Interviewer: The target is a primase-like DNA-binding domain-containing protein from Staphylococcus.

Target sequence: INMDFKKFIIPQVSAKMLEEYKQDNDPVYDFKVVEFDTWNVDKVSQAIVYYRYKLFCENSGYRPLSERKFYKTFEQHLSKKWRKDRARYYSVSDLQNKVGYFEPTLLPNGEPRQSYIKVV

Starting binder sequence: SPNPLSEEEIAAFAQIIRNYEFLKEERKRTGKPNKELDSAITQLAFLIHVYTKVYERRKRRLQQ

Designer: All structures here are modeled, so every effect on binding is a prediction rather than a measurement.

Interviewer: The first step is Pro33 to Ala, in the loop between the binder's helices. What happens?

Designer: The predicted effect is neutral. Pro33 rests against the target's Gln96, and alanine keeps that contact while also reaching the target's Tyr101. The loop apparently does not depend on proline's rigid ring. The parent sequence, meaning the best design so far, stays unchanged.

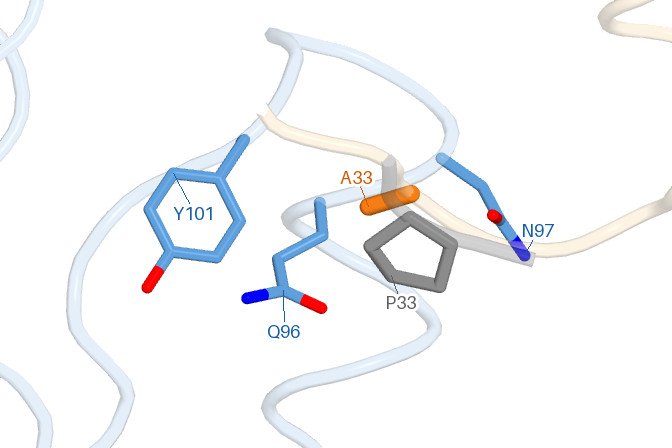
Pro33 to Ala near Gln96, Asn97 and Tyr101, with the old side chain gray, the new one orange and target residues blue. These views use one predicted model apiece and draw its polar contacts as dashes; a bond that most other predictions lack is treated as absent in the text.

Interviewer: What about Phe22 to Met with Arg29 to Gln, both in the first helix?

Designer: The pair performs about like the parent in silico and is not kept. Phe22 lies against the target's Met3 and Phe8, while Arg29 only grazes its Ile1. Neither replacement holds a steady contact, and binder Leu44 loses the target's Phe8. These contacts seem dispensable.

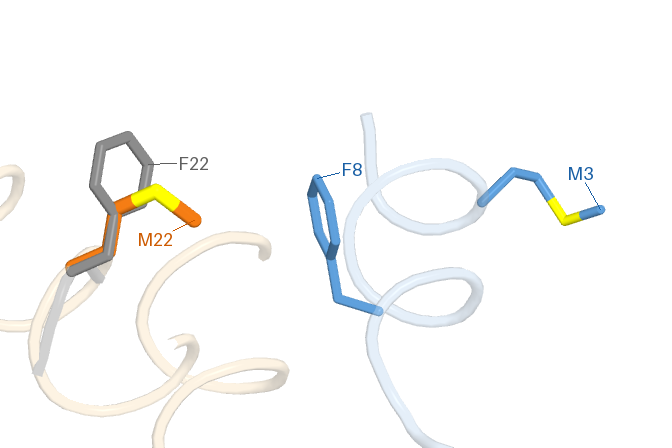
Phe22 to Met, with the target's Met3 and Phe8.

Interviewer: Next are Glu9 to Lys in the first helix and Gln43 to Arg in the second.

Designer: The predicted effect is positive, and this becomes the parent sequence. Lys9 touches the target's Met17, as glutamate does. Arg43 keeps glutamine's contacts with the target's Ile9 and Asn59 and adds a hydrogen bond to Asn59. Binder Asp38 also gains a salt bridge with the target's Arg52, though binder Thr42 loses its hydrogen bond to the target's Glu35. Arginine's long stem and hydrogen-donating tip plausibly suit this mixed surface, but neither mutation can be credited alone.

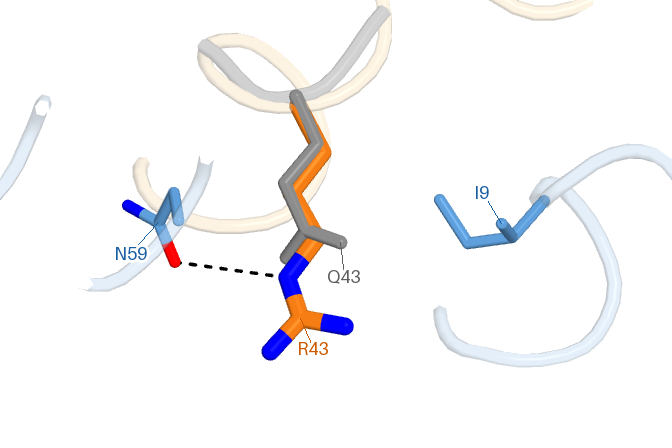
Gln43 to Arg, with the target's Ile9 and Asn59.

Interviewer: And Leu5 to Phe, in the loop before the first helix?

Designer: It underperforms in silico, so leucine stays. Leu5 only brushes the target's Met17, and the larger ring makes fuller contact. Elsewhere, though, binder Asp38 loses its salt bridge with the target's Arg52, and binder His49 loses close contact with the target's Asp30. Those distant losses may outweigh the local gain.

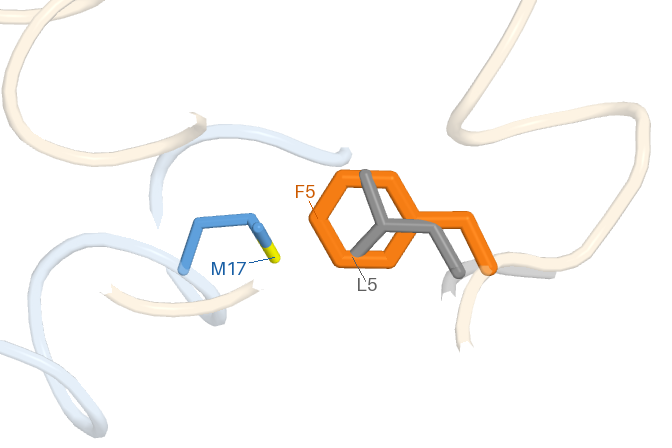
Leu5 to Phe, with the target's Met17.

Interviewer: How does Leu23 to Ile, in the first helix, fare?

Designer: By the model, it is about as likely to bind, and the parent stands. Both hydrophobic isomers sit against the target's Phe5 and Phe8, so this aromatic patch seems to accept either shape. Binder Asn19 loses its hydrogen bond to the target's Phe8 backbone, among other shifts, at no evident net cost.

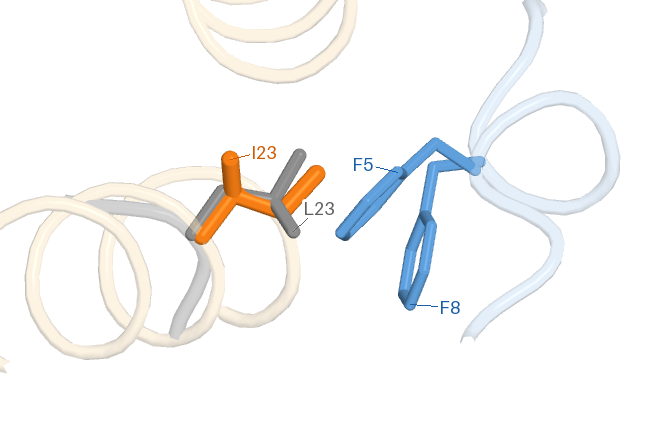
Leu23 to Ile, with the target's Phe5 and Phe8.

Interviewer: Now take Ala12 to Lys with Glu26 to Arg, both in the first helix.

Designer: The pair is predicted to destabilize the complex strongly and is dropped. Ala12 lightly touches the target's Val13 and Ser14, whereas lysine skims its Gln12. Position 26 meets the target's Met3 with either residue. Binder Tyr51 loses its hydrogen bond to the target's Ser14. Added bulk or positive charge may disturb how the helices sit, but the blame cannot be divided.

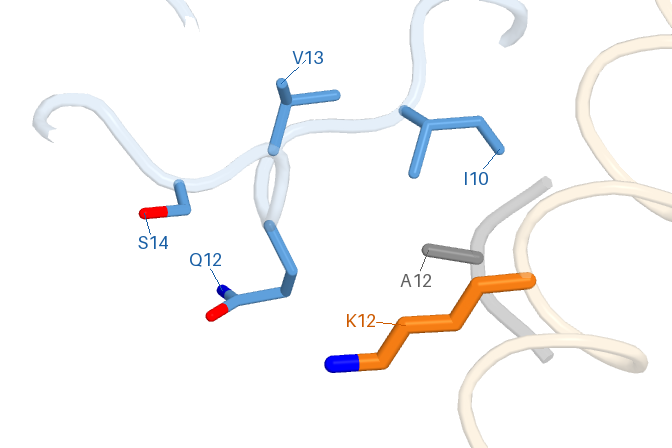
Ala12 to Lys, with the target's Ile10, Gln12, Val13 and Ser14.

Interviewer: What does Asp38 to Glu do in the second helix?

Designer: The predicted effect is negative, so aspartate remains. Both acids form a salt bridge with the target's Arg52, but only aspartate also lies against its Tyr101. Binder Arg27 loses its hydrogen bond to the target's Gln96 backbone as well. With charge unchanged, the extra methylene probably fits less well.

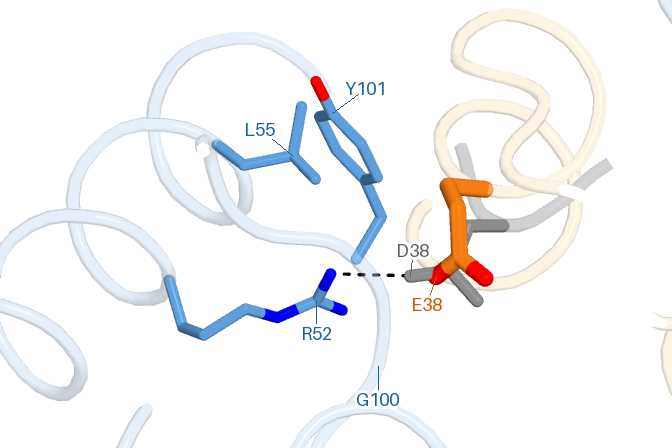
Asp38 to Glu, with the target's Arg52, Leu55, Gly100 and Tyr101.

Interviewer: Then comes Ile16 to Met in the first helix, with Val50 to Asn in the second.

Designer: This design is far less likely to bind, by the model, and is discarded. In the parent, Ile16 contacts the target's Ile10, and Val50 nestles against its Leu18 and Tyr21. The mutant cannot be placed reliably on the target. A polar amide in that hydrophobic patch is a reasonable suspect, although methionine may contribute.

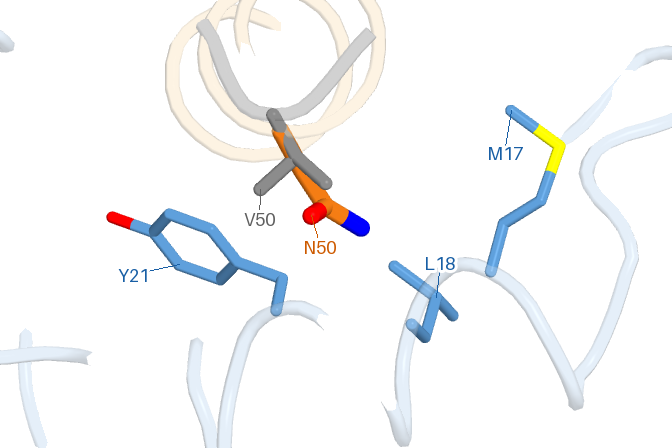
Val50 to Asn, with the target's Met17, Leu18 and Tyr21.

Interviewer: What about Phe46 to Ala, midway along the second helix?

Designer: It underperforms severely in silico, and phenylalanine stays. The ring sits among the target's Leu18, Tyr21, Lys22, Phe56, Ser60 and Tyr62. With alanine, the model finds no trustworthy arrangement of the complex. A methyl group cannot fill that aromatic-lined space, which suggests Phe46 is an anchor.

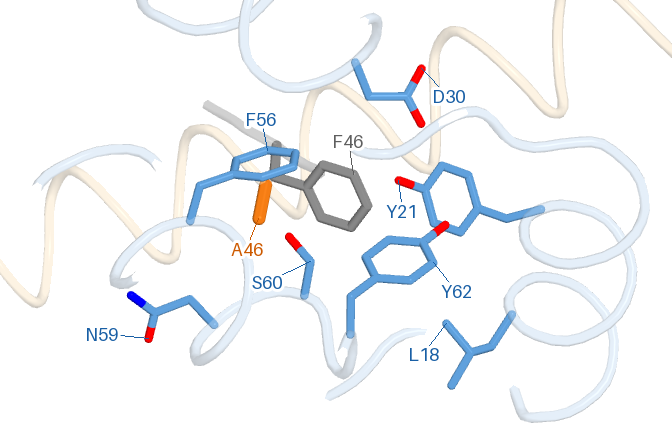
Phe46 to Ala, with target residues including Leu18, Tyr21, Phe56 and Tyr62.

Interviewer: Phe22 to Met returns, now with Glu26 to Ile one turn along the helix.

Designer: The predicted effect is negligible, leaving the parent in place. Methionine again gives up the ring's contacts with the target's Met3 and Phe8. Isoleucine trades glutamate's contact with Met3 for a faint touch on the target's Ile1. Binder contacts with the start of the target chain appear to matter little.

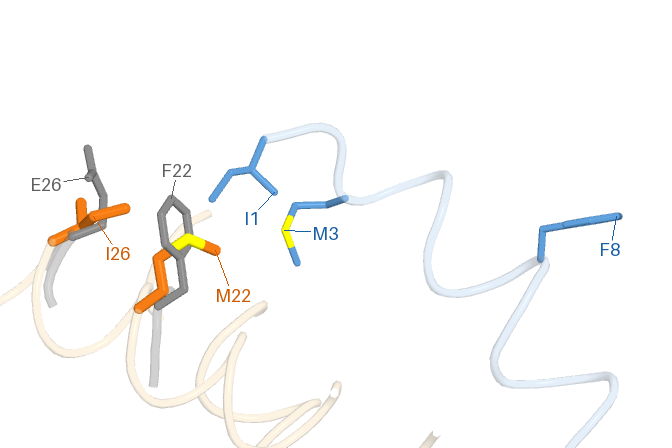
Phe22 to Met and Glu26 to Ile, with the target's Ile1, Met3 and Phe8.

Interviewer: Back in the opening loop, how does Leu5 to Tyr do?

Designer: It matches the parent in silico and is not adopted. Like phenylalanine, tyrosine meets the target's Met17 more fully than leucine does, but without the losses elsewhere. Neither ring brings a benefit, and the local contacts do not explain why they differ.

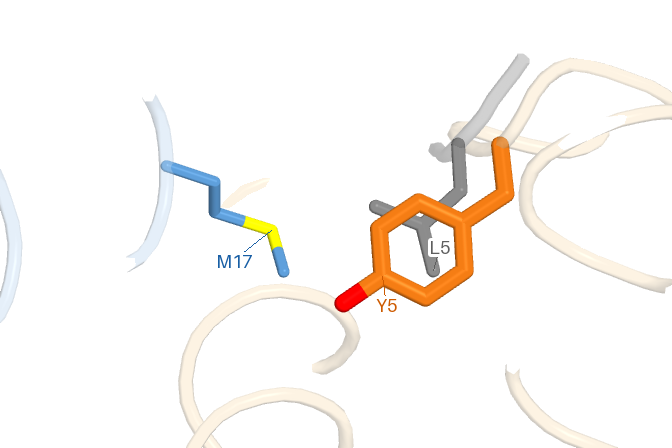
Leu5 to Tyr, with the target's Met17.

Interviewer: Suppose Arg43 to Leu comes with Arg57 to Leu, both in the second helix.

Designer: The predicted effect is strongly negative, so both arginines stay. Leu43 still touches the target's Ile9 and Asn59, but its side chain cannot hydrogen bond to Asn59. Arg57 bonds to the target's Asn25, while Leu57 has no lasting partner. Losing these polar links is a plausible cause, though their shares are unknown.

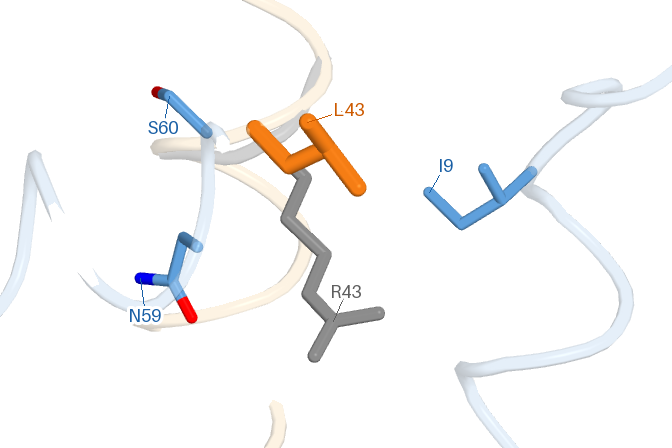
Arg43 to Leu, with the target's Ile9, Asn59 and Ser60.

Interviewer: And Thr42 to Gln, on the same helix?

Designer: It is predicted neither to stabilize nor to destabilize the complex, and threonine is retained. Thr42 lies against the target's Phe56 and Asn59. The longer glutamine keeps Phe56, reaches the target's Leu55, and hydrogen bonds to its Glu35 and Asn59. The new bonds may only repay the cost of immobilizing a flexible side chain and stripping away its water.

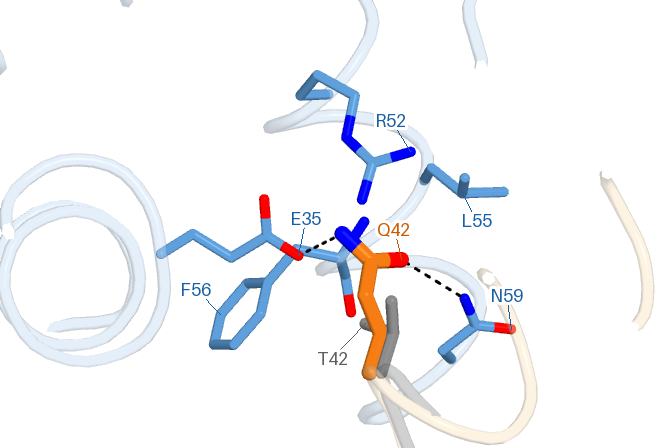
Thr42 to Gln, with the target's Glu35, Arg52, Leu55, Phe56 and Asn59.

Interviewer: What follows from Asn19 to Leu, in the first helix?

Designer: By the model, the binder is less likely to bind, so the mutation is set aside. Asparagine touches the target's Phe8 and hydrogen bonds to its backbone. Leucine keeps only the touch, and binder Phe22 and Leu23 lose Phe8 too. Since the same bond vanishes harmlessly with Leu23 to Ile, the broader loosening may matter more than the bond itself.

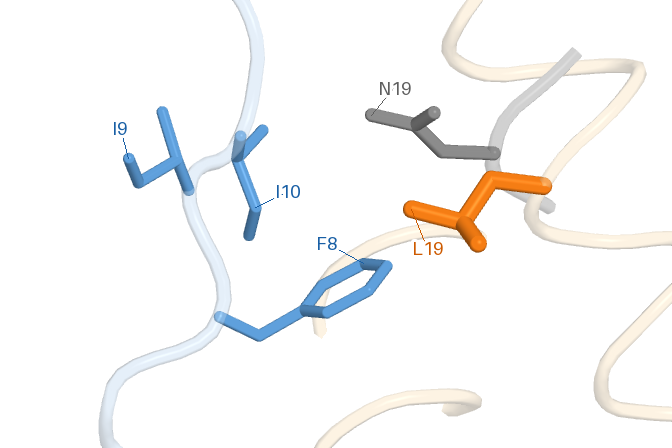
Asn19 to Leu, with the target's Phe8, Ile9 and Ile10.

Interviewer: How about Arg57 to Val by itself, late in the second helix?

Designer: It is predicted to destabilize the complex greatly, and the parent holds. Valine can neither reach nor hydrogen bond to arginine's partner, the target's Asn25, and it finds no steady substitute. Binder Tyr51 also loses its bond to the target's Ser14. This position seems to need a long polar side chain, which could explain the double leucine result too.

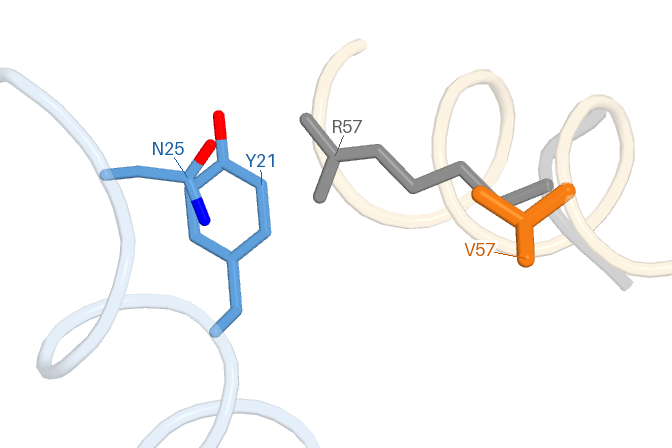
Arg57 to Val, with the target's Tyr21 and Asn25.

Interviewer: Next is Ser39 to Asp, early in the second helix.

Designer: It outperforms the parent in silico and replaces it. Aspartate keeps serine's hydrogen bond to the target's Asn59 and also presses against that residue. Binder Leu5 and Val50 gain contact with the target's Met17, although binder Asp38 loses its salt bridge with the target's Arg52. A carboxylate is a good acceptor for asparagine's amide, so a snugger pairing may explain the gain.

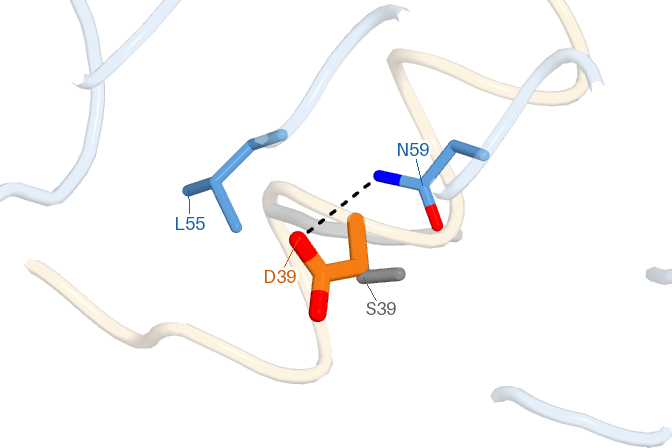
Ser39 to Asp, with the target's Leu55 and Asn59.

Interviewer: On that parent, what do Arg43 to Asn and His49 to Val do in the second helix?

Designer: Together they make binding much less likely, by the model, and are rejected. Arg43 contacts the target's Ile9 and bonds to its Asn59. His49 hydrogen bonds to the target's Tyr21 and Asp30 and touches its Val34. The mutant yields no dependable binding geometry. Asparagine is shorter than arginine and valine lacks polar side-chain atoms, so either could be responsible.

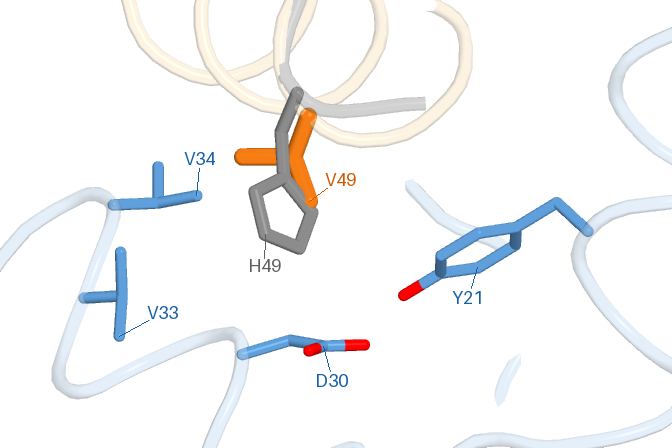
His49 to Val, with the target's Tyr21, Asp30, Val33 and Val34.

Interviewer: What about Ala12 to Ser, in the first helix?

Designer: The predicted effect is negative, and alanine stays. Alanine just grazes the target's Val13, and serine grazes both Val13 and the target's Ile10. Farther off, binder Phe46 loses the target's Lys22, and binder Thr42 loses its Asn59. Such faint local contacts explain little, but serine is more polar and favors helices less.

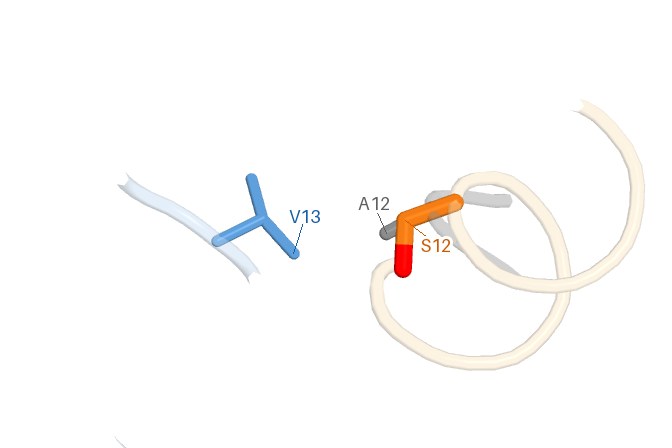
Ala12 to Ser, with the target's Val13.

Interviewer: And His49 to Ile alone, in the second helix?

Designer: It underperforms by a wide margin in silico and is not kept. Isoleucine touches the target's Tyr21, Asp30, Val34 and Phe56, but cannot make histidine's hydrogen bonds to Tyr21 and Asp30. Covering those polar groups without offering a partner is probably costly, a reading that also fits the design containing Val49.

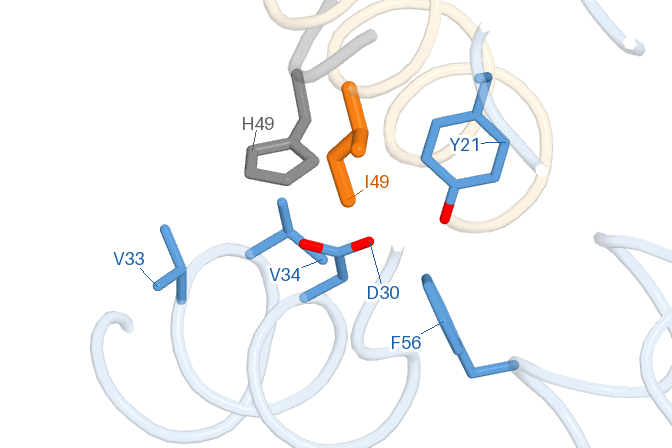
His49 to Ile, with the target's Tyr21, Asp30, Val33, Val34 and Phe56.

Interviewer: Which design comes out best overall?

Designer: The one carrying Glu9 to Lys, Ser39 to Asp and Gln43 to Arg. It far outperforms the starting binder in silico, and its modeled interface is confident.

Final sequence: SPNPLSEEKIAAFAQIIRNYEFLKEERKRTGKPNKELDDAITRLAFLIHVYTKVYERRKRRLQQ

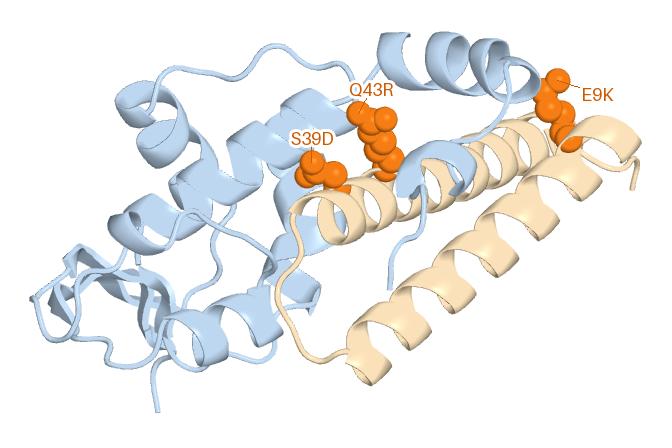
The final complex, with the target pale blue, the binder pale orange and side chains that differ from the start as orange spheres.

Interviewer: So what does this target want from a binder?

Designer: The predictions favor an interface carried mainly by the binder's second helix. It needs a large hydrophobic ring at position 46, among the target's Leu18, Tyr21, Phe56 and Tyr62, and probably a nonpolar neighbor at 50. Around that core, the model prefers polar side chains of the right length. Binder His49 pairs with the target's Tyr21 and Asp30, and binder Arg57 reaches the target's backbone at Tyr21 and Asp24 in the final complex. Binder Asp39 and Arg43 meet the target's Asn59, although Arg43 is only ever assessed alongside other mutations. The short Asp38 fits beside the target's Tyr101.

In the first helix, the predictions favor keeping Ala12 and Asn19, while binder positions 22, 23, 33 and 42 tolerate the replacements tried. They argue against shrinking Phe46, lengthening Asp38, or putting aliphatic residues at 19, 49 or 57. Extra contact alone, as at positions 5 and 42, brings no predicted gain.